A nanobody against an Acidobacteriota DUF2007 protein, mutation by mutation

The most distinctive residue at this site is a tryptophan in a loop of the target, a DUF2007 domain-containing protein from an Acidobacteriota bacterium. Nearby are a short helix and several strands bearing both charged and hydrophobic side chains. Every structure and binding effect here comes from a prediction model, so treat them as plausible estimates that nobody has measured.

Target sequence: MAKVDIEAFWGKEVTRVYIAGKLGEAKQVESTLTENGIDYAVEVEPFVTLILGILPSEYAGAGFYVLSEQAALARSILLAAGFTAGIEVDCHG

Starting nanobody: QVQLVESGGGSVQAGGSLRLSCAASGVSGSIQRMGWFRQAPGKQREFVAAIKWFTGNTYYADSVKGRFTITRDNAKNTMYLQMDSLKPEDTAVYYCNARILDLGNRLKDYWGQGTQVTVSS

Here is the predicted structure of the unmutated complex.
Amino acid sequence: MAKVDIEAFWGKEVTRVYIAGKLGEAKQVESTLTENGIDYAVEVEPFVTLILGILPSEYAGAGFYVLSEQAALARSILLAAGFTAGIEVDCHG
Amino acid sequence: QVQLVESGGGSVQAGGSLRLSCAASGVSGSIQRMGWFRQAPGKQREFVAAIKWFTGNTYYADSVKGRFTITRDNAKNTMYLQMDSLKPEDTAVYYCNARILDLGNRLKDYWGQGTQVTVSS
């Protein structure tokens, strides 16, 4: 199983684990999660980045959601594949 | 504490109109989606309409397409459901739902208490 509509996770806790700012990055993240058997949902979302390291700018990005029980695994898979720029830490606080 | 407060329900004759509102308060994260569900006596709760908060994209159950319109006011964290050409089959308790991403990146569902809509023949 691979890409699902976020409504397929209805009634379950989900966590956003990655935000991709570019289409090519998003497609690579999709392929990586699919190849590793992680079901995920993608939603278009605002995200803020720093241009020139100092100027906040808001863009539309692809937010990747997985079941919360798989969030740590999904992050590990993405990090191992070299996806670091959009990684979302699962911290309470 | 997230709270969803519905208003605008009531009784109307078939062919009439009602406008529902749902205001979200206590939101510390970001709203991802808001929507309306309804439940008639003896039936399961069913999807009516939803709006994705960032994009404004709307989604409707087939049974209400062309008759109901969902809109939002981002500044007030409020969504609306304009219900036109109402039918007795639309009689139900209408529930506001919000999916909100918390500061820990967990997506959580919140529900209102419901508002009764009654459509008479």

Numbering runs sequentially along each chain, with no antibody scheme. Each round mutates the baseline, meaning the best design so far, and is compared with it. Mutated residues always belong to the nanobody.

Round 1 tries L101D in CDR3, where the leucine rests against the target's R16. This is predicted to impair binding, and the complex can no longer be placed reliably. An aspartate might have paired with arginine, but the leucine's value probably lies in covering the nonpolar stem of that side chain.

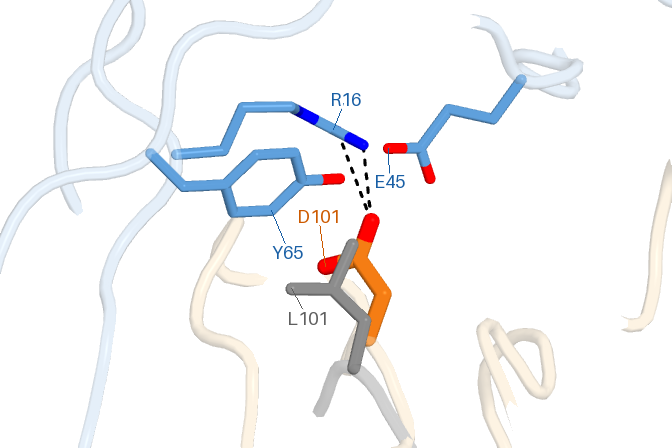
L101D with target R16, E45 and Y65, showing the old side chain in gray, the new one in orange and target residues in blue. Each close-up shows one of several predicted models, with close polar atoms joined by dashes; the discussion ignores those that don't recur across predictions.

Round 2 makes L103P, at a CDR3 position with no consistent target contact. Predicted binding is essentially unchanged. The proline only grazes the target's C91, so there seems to be little at stake here, and the leucine stays.

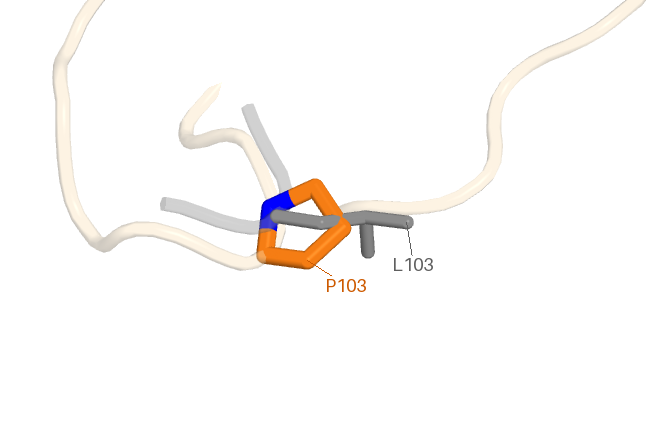
L103P, with no target residue near enough to be drawn.

Round 3 is Q32N+D109Y. Q32 in CDR1 hydrogen-bonds to the target's Y65, and D109 in CDR3 lies against the target's W10. The pair is computed to be neutral and is not kept. The shorter N32 merely brushes target E43, E45 and Y65, while Y109 still meets W10. The nanobody's R99 picks up target I6 and a salt bridge to E7, but its F37 loses W10, so gains and losses may cancel.

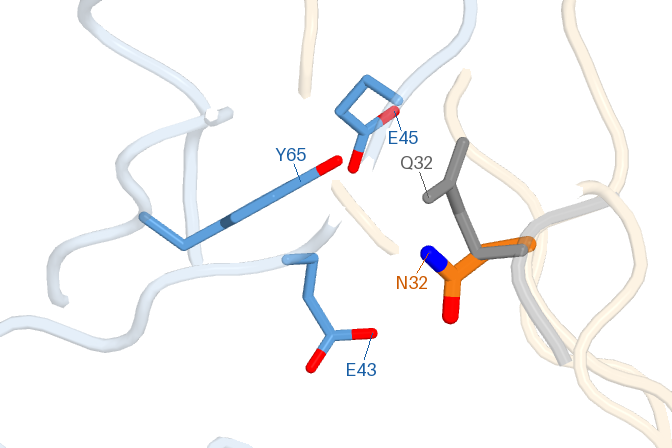
Q32N with target E43, E45 and Y65.

Round 4 combines F54L+N105M. F54 in CDR2 covers target V44, E45, P46 and A60. N105 in CDR3 hydrogen-bonds to target R16 and the V89 backbone, and lies against R16 and E88. Predicted binding is weaker, with no dependable pose. Losing either the broad ring or the polar amide could be responsible, and this round cannot separate them.

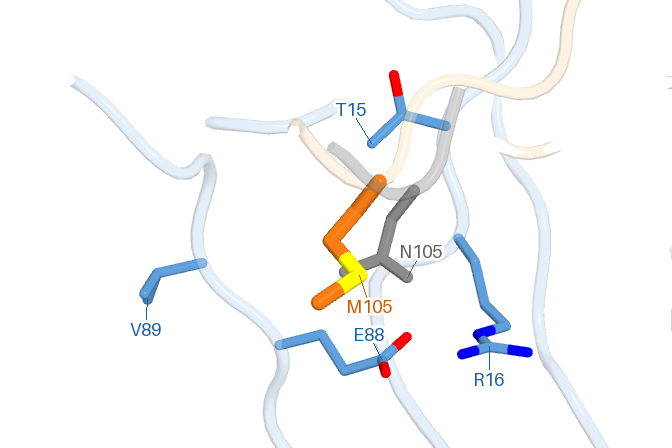
N105M with target T15, R16, E88 and V89.

Round 5 tests L101K, again replacing the leucine on target R16. It underperforms in silico, and no convincing complex forms. Since both charges fare poorly here, the hydrophobic side chain is probably what matters. The baseline is still the starting design.

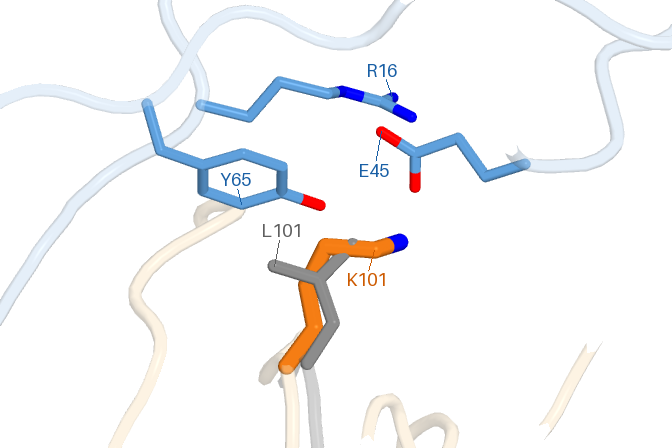
L101K with target R16, E45 and Y65.

Round 6 introduces N97H at the base of CDR3, where the asparagine hardly reaches the target's W10. The mutation is predicted to improve binding and joins the baseline. H97 now sits against W10, and its flat ring plausibly offers the indole more surface than a small amide does.

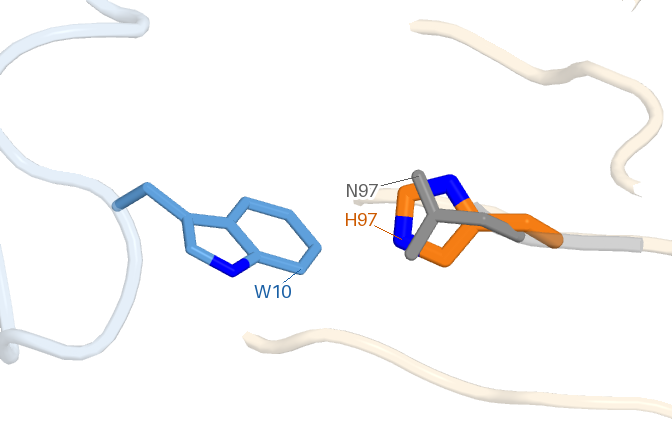
N97H with target W10.

Round 7 makes F54Y, at the ring covering target V44, E45, P46 and A60. There is no clear change in predicted binding, so F54 stays. Tyrosine touches the same residues, suggesting that the ring does the work and the hydroxyl is simply tolerated.

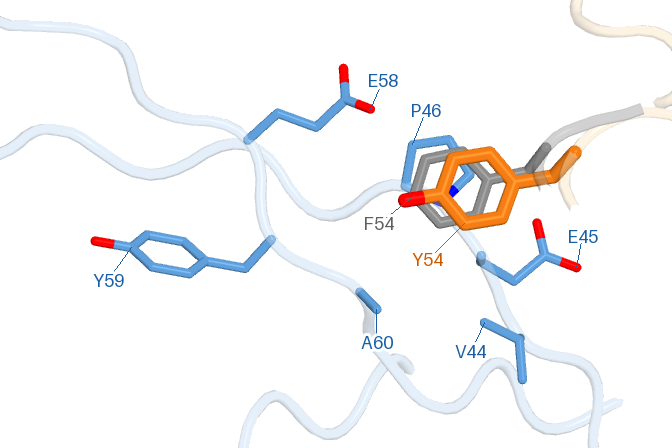
F54Y with target V44, E45, P46, E58, Y59 and A60.

Round 8 tries G104A, at a CDR3 glycine that skims target T15, D90 and C91. It performs on a par with the baseline in silico and is dropped. Alanine makes the same faint contacts, so the methyl appears to add little. Elsewhere, the nanobody's R99 gains contact with W10 and its R106 loses a salt bridge to target D90.

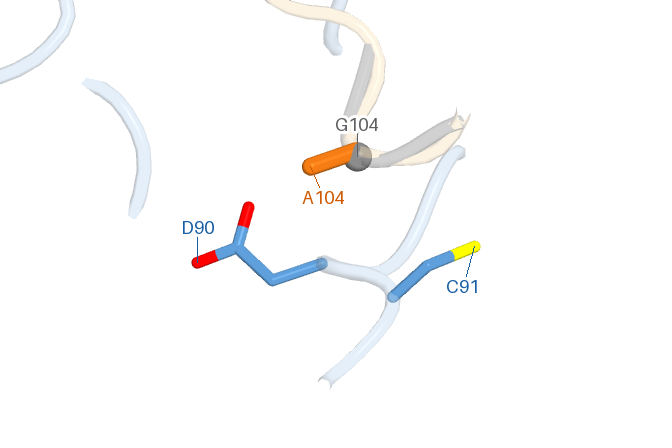
G104A with target D90 and C91.

Round 9 is Q32R. In the current baseline, the glutamine hydrogen-bonds to target E43. Predicted binding is stronger, and R32 is carried forward. It forms a salt bridge with target E45 and a hydrogen bond to the V44 backbone, although the nanobody's N105 loses a hydrogen bond to R16. A long, positive side chain likely suits this acidic strand.

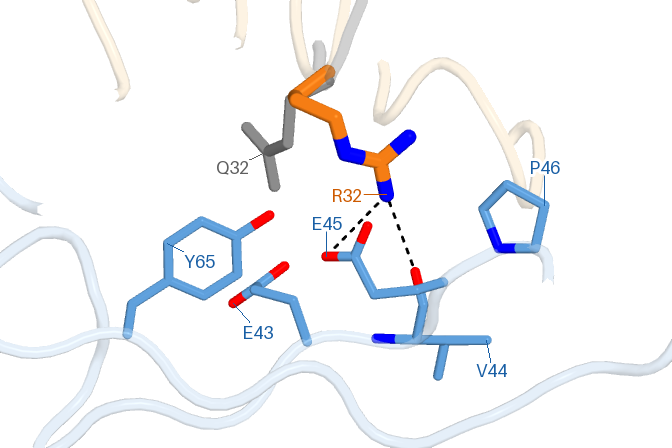
Q32R with target E43, V44, E45, P46 and Y65.

Round 10 makes N105D. The asparagine pairs backbone to backbone with target R16, lies against R16 and E88, and hydrogen-bonds to the V89 backbone. The computed effect is negligible, and the baseline stands. Aspartate keeps the backbone pairing and adds a salt bridge to R16 but gives up E88 and V89, apparently an even trade.

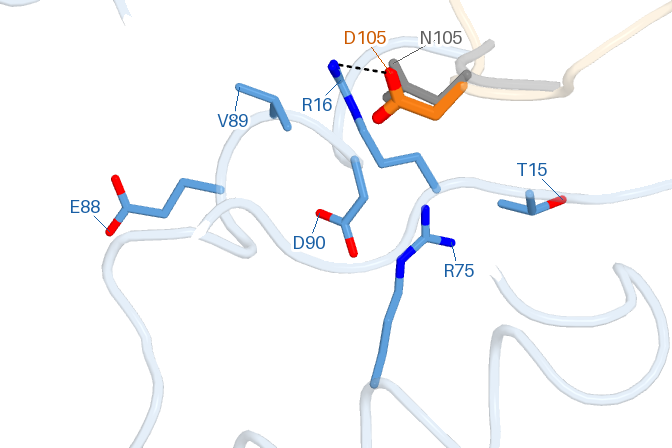
N105D with target T15, R16, R75, E88, V89 and D90.

Round 11 tests K52S in CDR2, where the lysine forms a salt bridge with target E43. This is predicted to diminish binding sharply, and no trustworthy pose remains. In this baseline, the interface seems to depend on that charge pair.

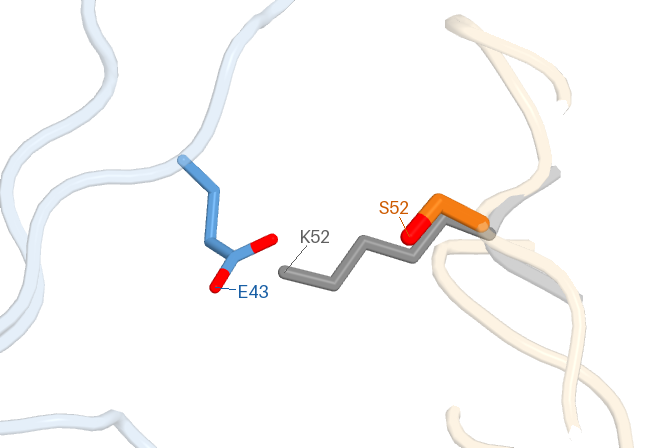
K52S with target E43.

Round 12 tries R33Y in CDR1, replacing the arginine that forms a salt bridge with E7 on the target's helix. Predicted binding is much weaker, again without a settled pose. Tyrosine cannot balance the glutamate's charge, and its rigid ring may also fit poorly.

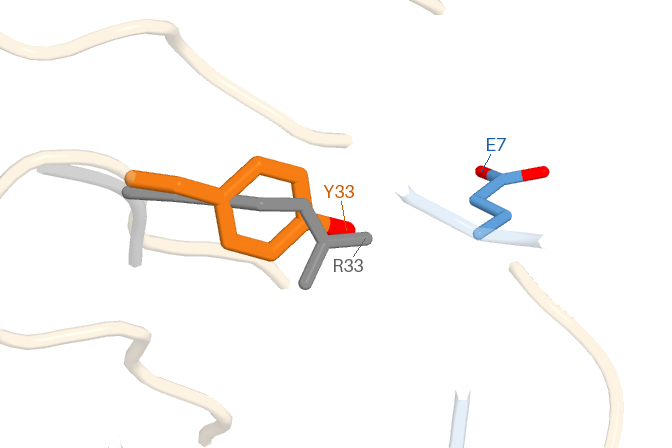
R33Y with target E7.

Round 13 pairs N105D+D109E. N105 holds its contacts with target R16, E88 and V89, while D109 by now only grazes W10. The combination is computed to be favorable, and both mutations enter the baseline. D105 forms a salt bridge with R16, though it sits near the like-charged E88. E109 lies against W10, and the nanobody's R99 gains W10 and a salt bridge to E7. N105D alone was neutral on the same baseline, which points to D109E, at least alongside D105. Its extra methylene probably helps it reach the indole.

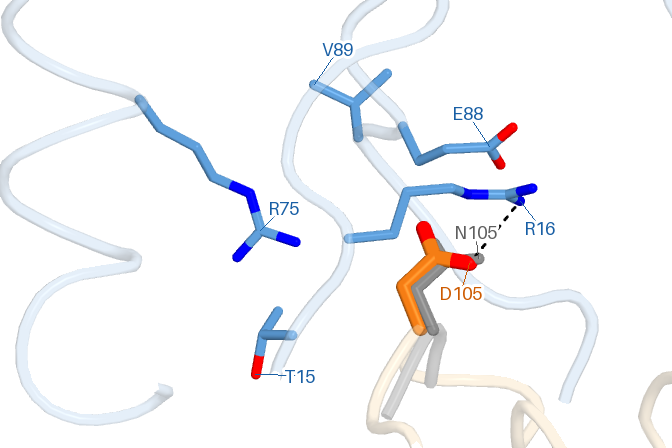
N105D with target T15, R16, R75, E88 and V89.

Round 14 is K52S+Y59I, both in CDR2. K52 pairs with target E43, and Y59 has no regular target contact. The design underperforms badly in silico. Neither new residue engages the target consistently, and the nanobody's F37 and R99 both lose W10. The missing salt bridge is a likely contributor, as in round 11, though Y59I is not tested alone.

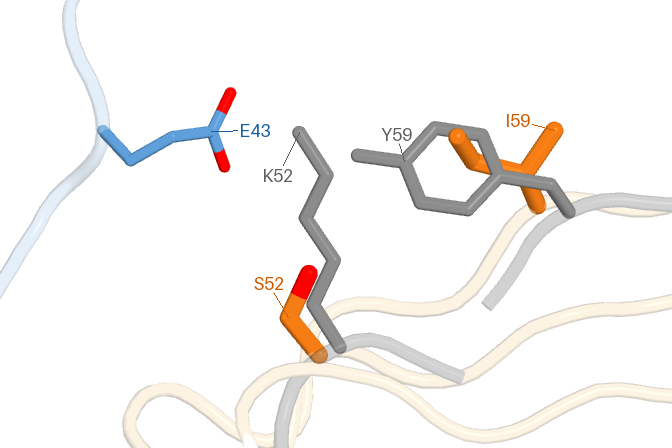
K52S+Y59I with target E43.

Round 15 makes T55N, at a CDR2 threonine resting on target V44. The change is computed to be strongly unfavorable. Asparagine finds no lasting contact, and the nanobody's R99 loses W10 while its L107 gains target I6. Threonine's branched shape and methyl group probably suit the valine better than a polar amide does.

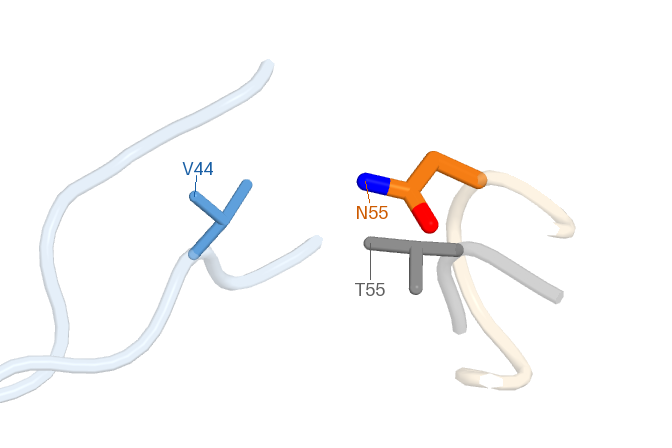
T55N with target V44.

Round 16 combines T55K+R99I+D105H. T55 touches target V44, R99 in CDR3 engages E7 and W10, and D105 holds R16 by both backbone and charge. Together they are predicted to impair binding severely, leaving no reliable complex. Each alters a working contact, so the loss cannot be assigned to any one of them.

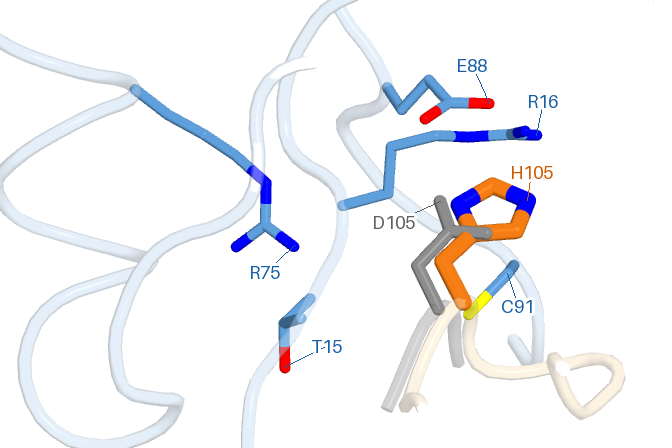
D105H with target T15, R16, R75, E88 and C91.

Round 17 tries K52S+F54Y+K108N. K52 pairs with target E43, F54 covers V44, E45, P46 and A60, and K108 in CDR3 has no stable target contact. The set is predicted to boost binding and becomes the baseline. S52 now hydrogen-bonds to E43, Y54 keeps V44, E45 and P46, and N108 stays out of contact. The nanobody's R32 settles against E43 and E45 and hydrogen-bonds to Y65, while H97 and R99 leave W10 and R99 loses its E7 salt bridge.

The rearrangement around E43 may make up for the missing lysine. Still, K52S was very costly in its earlier appearances and F54Y alone was neutral. The contacts do not explain the reversal, so the credit belongs to the combination.

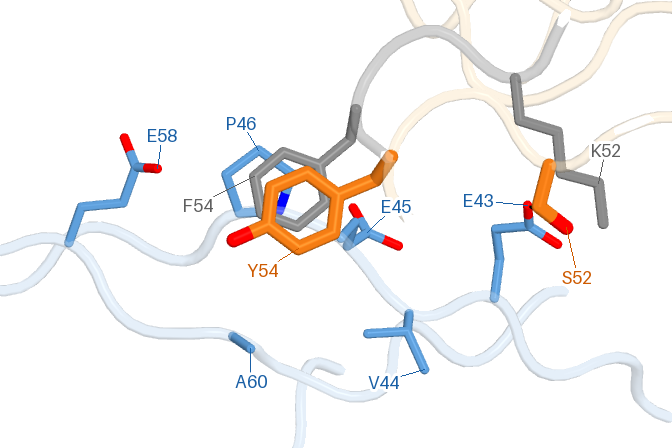
F54Y and K52S with target E43, V44, E45, P46, E58 and A60.

Round 18 is A50K+R99L+R106K. A50 in CDR2 lies against target E7. R99 now hydrogen-bonds to the backbone of target F9 and K12 and touches V14, while R106 in CDR3 skims V14 and T15. Predicted binding is far weaker, and the baseline stands. K50 gains a salt bridge to E7, L99 touches I6, and K106 remains peripheral. However, the nanobody's R33 loses its salt bridge to D5, and framework residues R45 and F47 lose W10 and E7 respectively, though H97 regains W10. Leucine cannot make arginine's side-chain hydrogen bonds, and lysine may crowd E7, but neither effect is isolated.

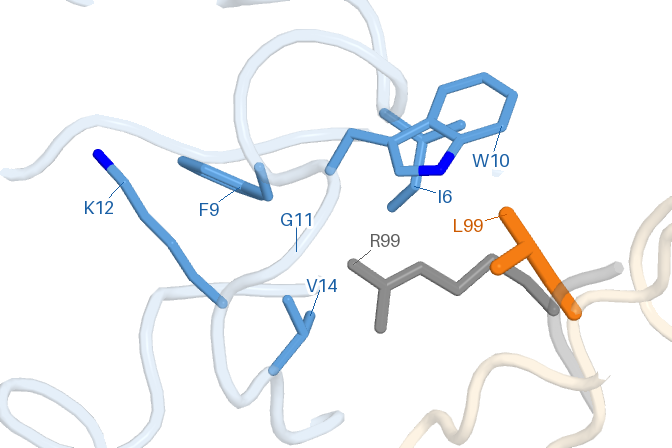
R99L with target I6, F9, W10, G11, K12 and V14.

The best design overall is the one from round 17, carrying Q32R+K52S+F54Y+N97H+N105D+K108N+D109E. It outperforms the starting nanobody by a wide margin in silico, and its interface is modelled with confidence.

Final nanobody: QVQLVESGGGSVQAGGSLRLSCAASGVSGSIRRMGWFRQAPGKQREFVAAISWYTGNTYYADSVKGRFTITRDNAKNTMYLQMDSLKPEDTAVYYCHARILDLGDRLNEYWGQGTQVTVSS

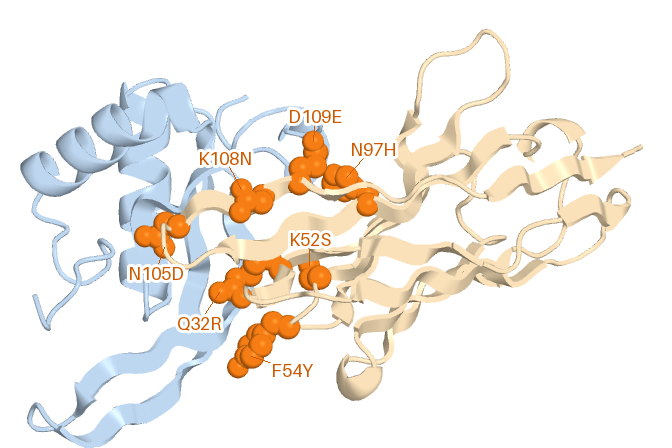
The final complex, with the target in pale blue, the nanobody in pale orange and the side chains that differ from the start as orange spheres.

For this target, the predictions favor a binder that surrounds W10, here with framework F37, R45 and W111 plus E109. Histidine at 97 helps when introduced, although its W10 contact does not persist. The target's acidic residues call for arginines, with R32 at E45 and R33 at D5, E7 and E43. The nanobody's R99 adds hydrogen bonds to the backbone of the tryptophan loop.

Along the target's V44 to P46, the predictions favor an aromatic ring at 54 and threonine at 55. In CDR3, they favor leucine at 101 against R16 and aspartate or asparagine at 105. The untested L107 covers target I6, V14 and Y65 and pairs with the V14 backbone.

The changes to avoid, as modelled, are a charge at 101, tyrosine at 33 and asparagine at 55. Replacing R99 with an aliphatic residue is also suspect, though it is only tried in combinations. Position 52 needs a partner for target E43, and lysine is the safer choice unless serine comes with the accompanying changes of round 17.